Client: What are the sequences?

Consultant: The target is the bacterial ribonuclease VapC: MSFVLDTDHCVAVLRGRLDVNRFVEPGAMLYITAITVSELIYGAHKSDRPEVHMAAIDELLAAVVVLPFDTSAARQTGQLKDGLRRAGLLPGEADLQIAGIVLSYGHTLVTHNRRHFERVPGLELVDWL

The starting nanobody is: QVQLVESGGGSVQPGGSLRLSCVVSGYTYFVLFRGWFRQVPGKGLEWVSGITRYTGNTYYADSVKGRFTISQDNAKNTVYLQMNSLKPEDTAMYYCAATNPANIGSGDYAYWGKGTQVTVSS

This is the structural model for those sequences.
């Protein structure tokens, strides 16, 4: 089973509040999305100590596989957006793009924001926080 | 689970040198930062030095800058602390620690070794 960490889980890892080894087997691949990378970088630049936070983010990026927002993810995102809009359940653009990436790879999304993603058809969710 | 085993402690005269080793084993996902703490008799736990696993950046407490050097050999899953120009106030139990923290000087480490004693005396 392959897991994609949402931004909230990445922050928890960086702050030492989450030990992912409690949830994964040896040799398991851990993923994050390029959307999450953007959010982490933004948070670091807003902080009072950007250089410290950037160094920690660089370590995280070296330890995981970053999934791109490619054409396959974009097709998933577009289809998902129309369906959720028609249902009156449209989330924010970042969440929609994260969902599109995760669906295109068929992975499980790890998030504490179940309310944001539970409405997404076919998206497997777990919460490690 | 992650295990850390320190070695290299001992007794040395002031001005001497010792090299500590810490072998890291077990599951190591997001063990991004490794370092050393010490427990000086009569004082609390003090952070000494740290190193980032993948990028190799090094960090030191002011009390040891210029005298101690942290390094690593990732092929052997080992972190080293070269301690030169040792002083009696460096006498302590030295602990290897590992974590996923954003803050290098934090005492919030998830994994700890059992420690190795360093004694600096005449």
């Amino acid at each position: 089973m392959s897991f994609v960490l949402d931004t909230d889980h990445c922050v928890a890892v960086l702050r030492g509040r989450l030990d992912v080894n409690r949830f994964v087997e040896p040799g398991a691949m851990l993923y994050i999305t390029a959307i999450t990378v953007s959010e982490l970088i933004y948070g670091a630049h807003k902080s009072d100590r950007p250089e410290v936070h950037m160094a920690a983010i660089d370590e995280l990026l070296a330890a995981v596989v970053v999934l791109p927002f490619d054409t396959s993810a974009a097709r998933q995102t577009g289809q998902l957006k129309d369906g959720l809009r028609r249902a009156g359940l449209l989330p924010g653009e970042a969440d929609l793009q994260i969902a599109g990436i995760v669906l295109s790879y068929g992975h499980t999304l790890v998030t504490h924001n179940r309310r944001h993603f539970e409405r997404v058809p076919g998206l497997e969710l777990v919460d490690w926080l | 689970q992650v295990q850390l085993v320190e070695s290299g402690g001992g007794s040395v005269q002031p001005g001497g040198s010792l090299r500590l080793s810490c072998v890291v084993s077990g599951y190591t996902y997001f063990v991004l930062f490794r370092g050393w703490f010490r427990q000086v008799p009569g004082k609390g736990l003090e952070w000494v030095s740290g190193i980032t696993r993948y990028t190799g950046n090094t960090y030191y407490a002011d009390s040891v800058k210029g005298r101690f050097t942290i390094s690593q050999d990732n092929a052997k899953n080992t972190v080293y602390l070269q301690m030169n120009s040792l002083k009696p106030e460096d006498t302590a139990m030295y602990y290897c620690a590992a974590t996923n923290p954003a803050n290098i000087g934090s005492g919030d480490y998830a994994y700890w070794g059992k420690g190795t004693q360093v004694t600096v005396s005449s």

Client: And the site?

Consultant: It is mostly helical, with nonpolar target residues such as V13, V20, L30, L60 and A63 alongside acidic D58 and E59. Numbering runs sequentially along each chain, without an antibody scheme. All structures and binding effects here are computed, not measured. The starting nanobody has no reliable placement on the target. Each candidate is compared with the parent, the best design so far.

Client: What does L32M+Y111P do?

Consultant: Predicted affinity is essentially unchanged, so the parent stays. M32 in CDR1 rests against target E59, while P111 in CDR3 makes no lasting contact.

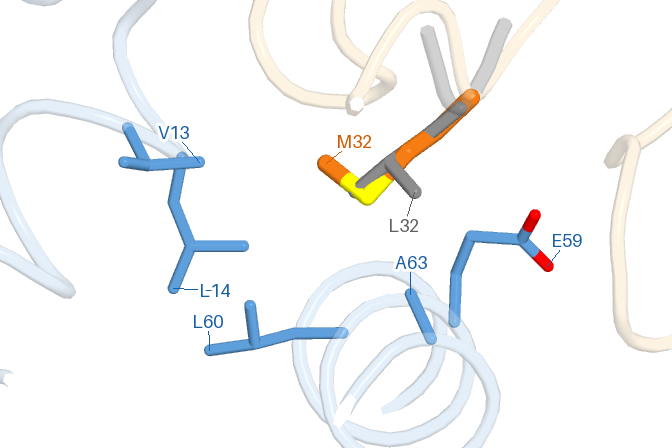
L32M near target V13, E59 and L60, with the old side chain gray, the new one orange and target residues blue. Here and below, any dashes link polar atoms that lie close in one sampled model; some don't hold up in repeat predictions, and the text doesn't count them.

Client: And L32N+Y54W?

Consultant: Predicted affinity decreases. CDR1 gains a polar amide and CDR2 a larger ring, but the binder remains unplaced, leaving no contacts to interpret.

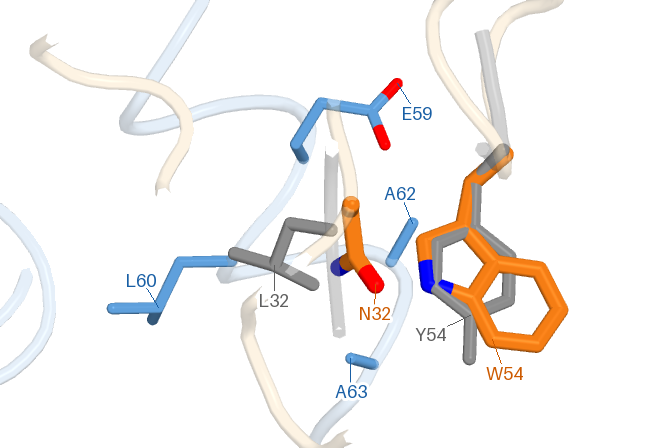
Y54W and L32N near target E59, L60, A62 and A63.

Client: How about Y54P+N100V+Y111I?

Consultant: This also decreases predicted affinity. Nonpolar replacements in CDR2 and CDR3 yield no dependable pose, and their effects cannot be separated.

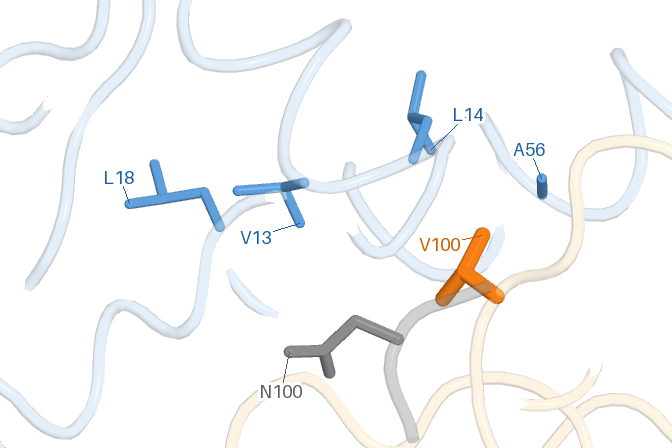
N100V near target V13, L14 and A56.

Client: What about V31I+L32F+Y54R?

Consultant: Predicted affinity decreases. With a bulkier CDR1 and a positive charge in CDR2, the binding position stays uncertain, and so does the cause.

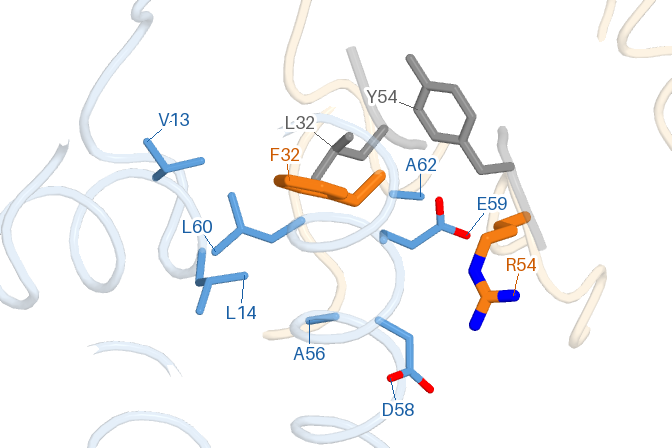
L32F and Y54R near target V13, E59 and L60.

Client: And F30G+T52S?

Consultant: The pair decreases predicted affinity. CDR1 loses a ring and CDR2 a methyl group, leaving less nonpolar surface to bury, though no trustworthy pose supports that explanation.

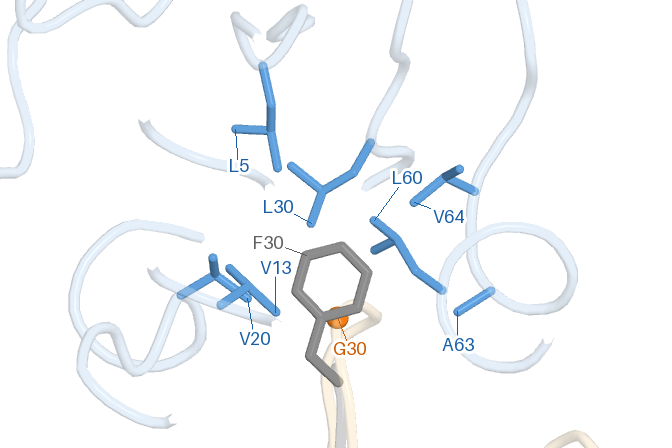
F30G near target V13, V20, L30 and L60.

Client: What happens with Y54K+G56H?

Consultant: Predicted affinity decreases again. Both mutations lie in CDR2, and neither parent nor candidate settles on the target, so contacts offer no reason.

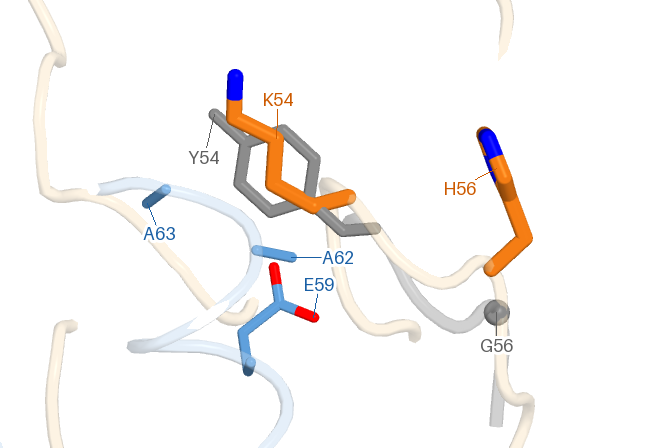
Y54K and G56H near target E59, A62 and A63.

Client: And L32F+N103T?

Consultant: Predicted affinity increases greatly, making this the parent. A clear pose emerges, with F32 against target V13, L60 and E59, while T103 in CDR3 only grazes target V52. The broad ring plausibly suits that largely nonpolar patch. However, L32F did not help alongside V31I+Y54R, so context matters and it cannot take sole credit.

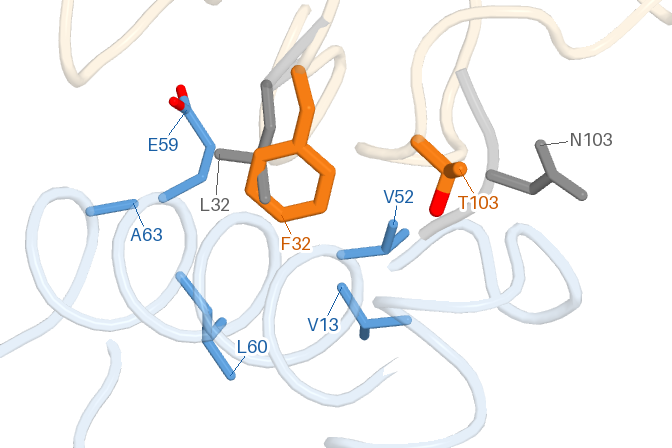
L32F and N103T near target V13, V52, E59 and L60.

Client: What does Y29R+A102I do?

Consultant: It brings a large increase in predicted affinity and becomes the parent. In CDR1, Y29 touched target V20, N21, V24 and L30 and hydrogen-bonded to N21 and the G27 and A28 backbone. R29 keeps L30 and bonds to the backbone of A28 and A63, as suits a long hydrogen-bond donor. In CDR3, I102 extends alanine's contact with target A56 to V52 and A55, probably burying more of the helix. Binder Y27 also gains a backbone bond to target N21. Either mutation could drive the gain.

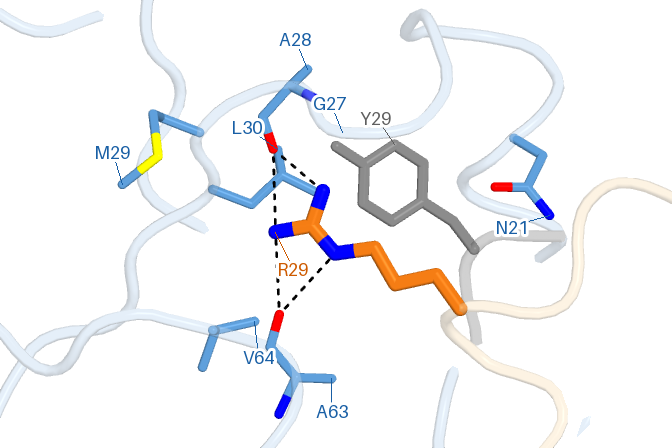
Y29R near target A28, L30 and A63.

Client: How does Y54W+G105D fare?

Consultant: Predicted affinity decreases sharply. W54 keeps tyrosine's backbone bond to target E59 and its packing on E59, A62 and A63, while position 105 in CDR3 stays off the target. Elsewhere, binder Y27 loses its bond to target N21, F32 leaves A63, and P101 leaves G16, suggesting a disturbed fit.

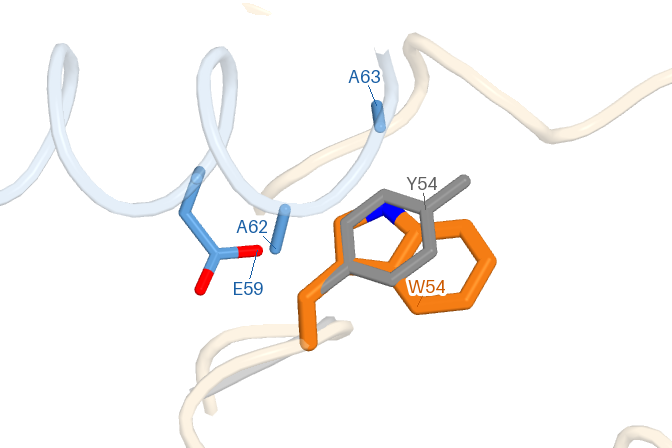
Y54W near target E59, A62 and A63.

Client: And F30Y+D108Q?

Consultant: Predicted affinity decreases. Binder F30 sat among target V13, V20, L30, L60, A63 and V64. Y30 gives up V13, L60 and V64 but hydrogen-bonds to N21 and the backbone of A28 and L30, perhaps because its hydroxyl seeks polar partners. Binder R29 loses target A28 and L30, and position 108 in CDR3 has no steady contact either way.

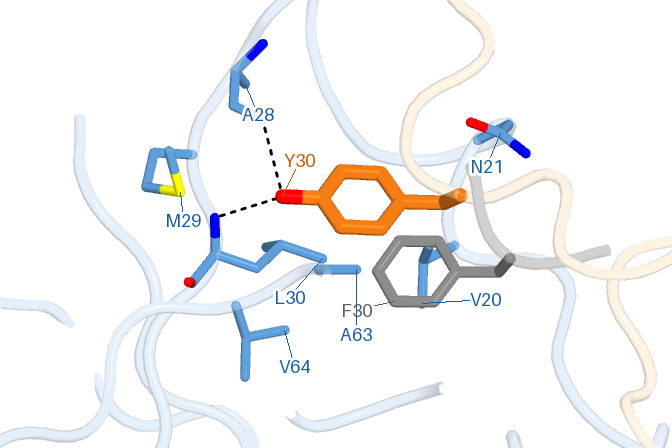
F30Y near target V20, A28 and L30.

Client: What about Y54W+T99S?

Consultant: There is a decrease in predicted affinity. W54 only repeats tyrosine's contacts, and position 99 in CDR3 remains clear of the target. Binder F32 and P101 again lose target A63 and G16, so the shared tryptophan may unsettle the neighbouring loops.

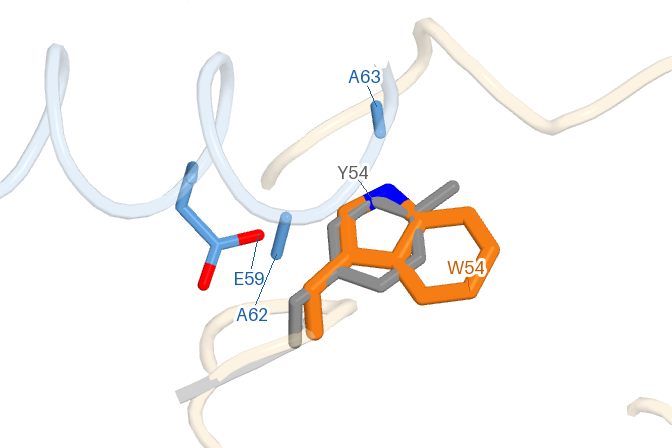
Y54W beside target E59, A62 and A63.

Client: And F30Y+Y54W+D108Q?

Consultant: Together they decrease predicted affinity. Y30 makes the same trade of packing for hydrogen bonds, while W54 and Q108 add no contacts. CDR1 seems to shift, as binder Y27 leaves target N21 and P26 and binder T28 takes over at N21.

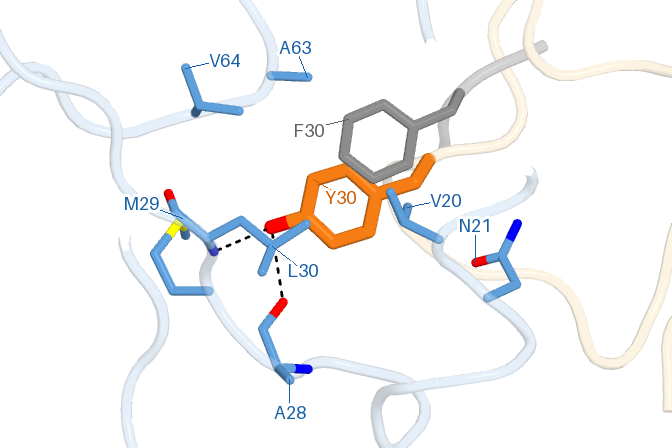
F30Y near target N21, A28 and L30.

Client: What comes of F30V+T55H?

Consultant: Predicted affinity holds about level, and the parent stays. The smaller V30 retains target V13, V20 and L30 but loses L60, A63 and V64. In CDR2, H55 preserves threonine's packing on target D58 and hydrogen bonds to E59. Both positions appear to have some latitude, unless the effects cancel.

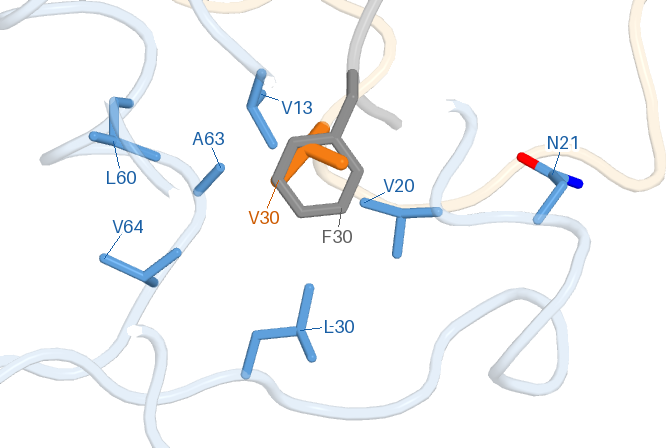
F30V near target V13, V20 and L30.

Client: And R29T+Y54S?

Consultant: Predicted affinity decreases steeply, and the pose becomes unreliable. Threonine probably cannot reach the target backbone at A28 and A63 as arginine did, and serine lacks the ring that covered E59, A62 and A63. Either loss could be responsible.

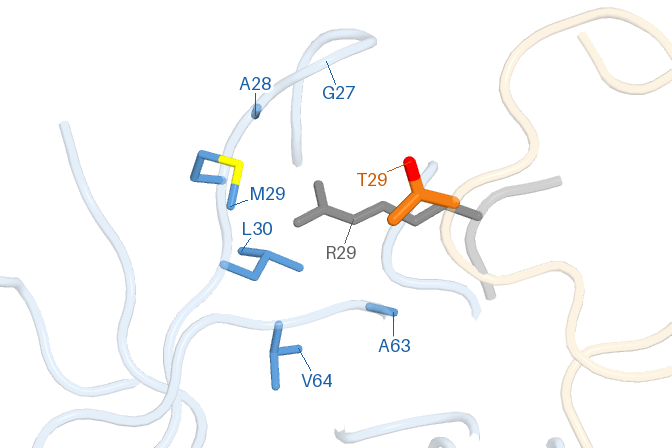
R29T near target A28, L30 and A63.

Client: How about F32M+T52H?

Consultant: The decrease in predicted affinity is large, with no dependable pose left. Flexible methionine replaces the ring lying on target V13, E59, L60 and A63, and histidine may crowd E59 where the compact binder T52 fitted. The two causes cannot be separated.

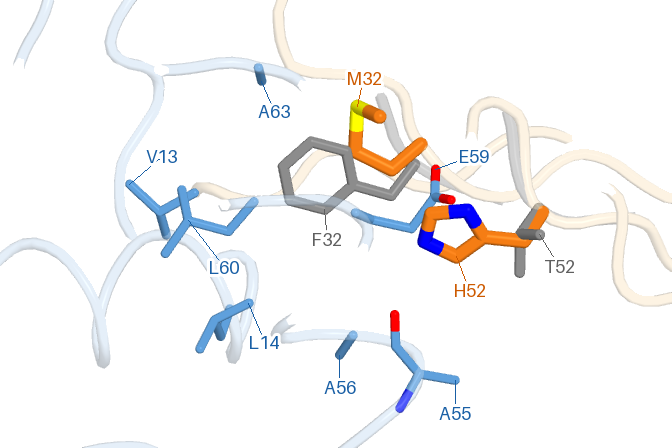
F32M and T52H, with the candidate laid onto the parent's pose, near target V13, E59 and L60.

Client: And R29F+I102A?

Consultant: Predicted affinity decreases greatly. F29 packs on target V20 and L30 and bonds to N21 through its backbone, but its ring cannot supply arginine's hydrogen bonds to A28 and A63. A102 keeps only target A56, losing V52 and A55. This supports the value of R29 and I102 as a pair.

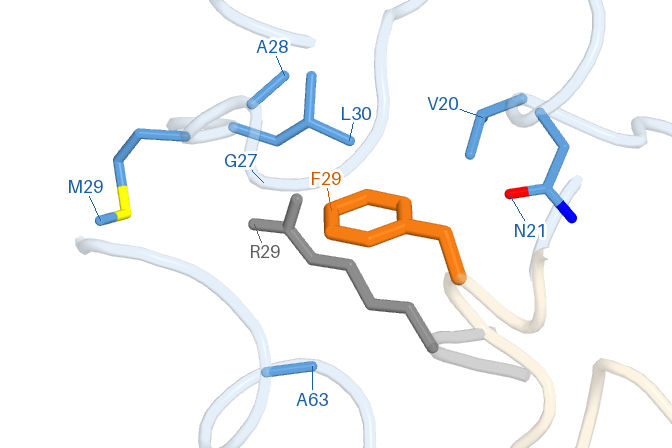
R29F near target V20, N21 and L30.

Client: What does F30Y+G105D+D108Q do?

Consultant: Predicted affinity increases, and this becomes the parent. Y30 packs on target V20, L30 and A63 and bonds to the A28 and L30 backbone, again giving up V13, L60 and V64. Binder R29 loses target A28 and L30, and neither D105 nor Q108 makes steady contact. Since F30Y+D108Q alone fared worse, G105D makes the difference here, although it accompanied a sharp loss with Y54W. The contacts do not explain why.

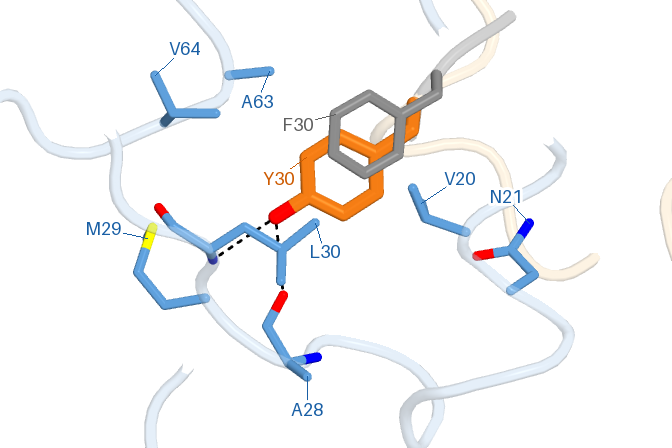
F30Y beside target V20, A28, L30 and A63.

Client: Which design is best overall?

Consultant: That last candidate, which carries Y29R+F30Y+L32F+A102I+N103T+G105D+D108Q. It has a confidently modelled interface and far higher predicted affinity than the start.

Its sequence is: QVQLVESGGGSVQPGGSLRLSCVVSGYTRYVFFRGWFRQVPGKGLEWVSGITRYTGNTYYADSVKGRFTISQDNAKNTVYLQMNSLKPEDTAMYYCAATNPITIDSGQYAYWGKGTQVTVSS

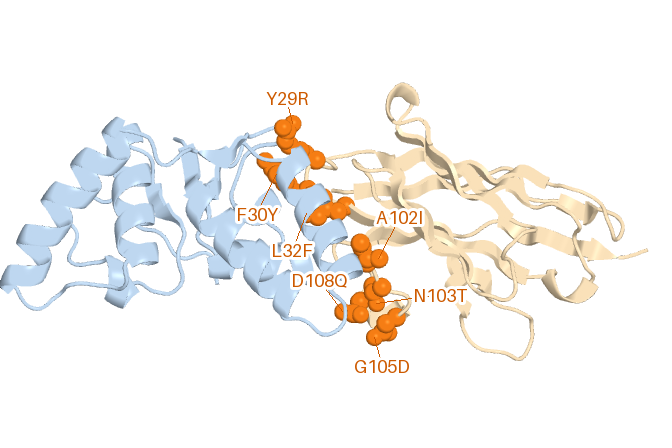
The final complex, with the target pale blue, the binder pale orange and side chains that differ from the start as orange spheres.

Client: So what does this target want from a binder?

Consultant: The predictions favor nonpolar packing bordered by hydrogen bonds. In CDR1, that means phenylalanine at 32 over target V13, L14, L60 and A63, and a long donor, arginine, at 29 reaching the A63 backbone. Binder Y27 holds target N21 and P26. Position 30 covers target V20 and L30 and accepts several largely nonpolar side chains, with tyrosine favored only when D105 and Q108 accompany it.

CDR2 gathers around target E59, with compact T52, the ring of Y54, and hydrogen bonds from T55 and the backbone of R53 and Y54. In CDR3, the predictions favor isoleucine at 102 against target A55, while N100 bonds to the V13 backbone, P101 rests on R15 and Y111 bonds to D19.

They disfavor replacing Y54, even with tryptophan, and the combinations that remove R29, F32 or I102 or enlarge T52. Because these mutations come in groups, each single-position preference remains an inference.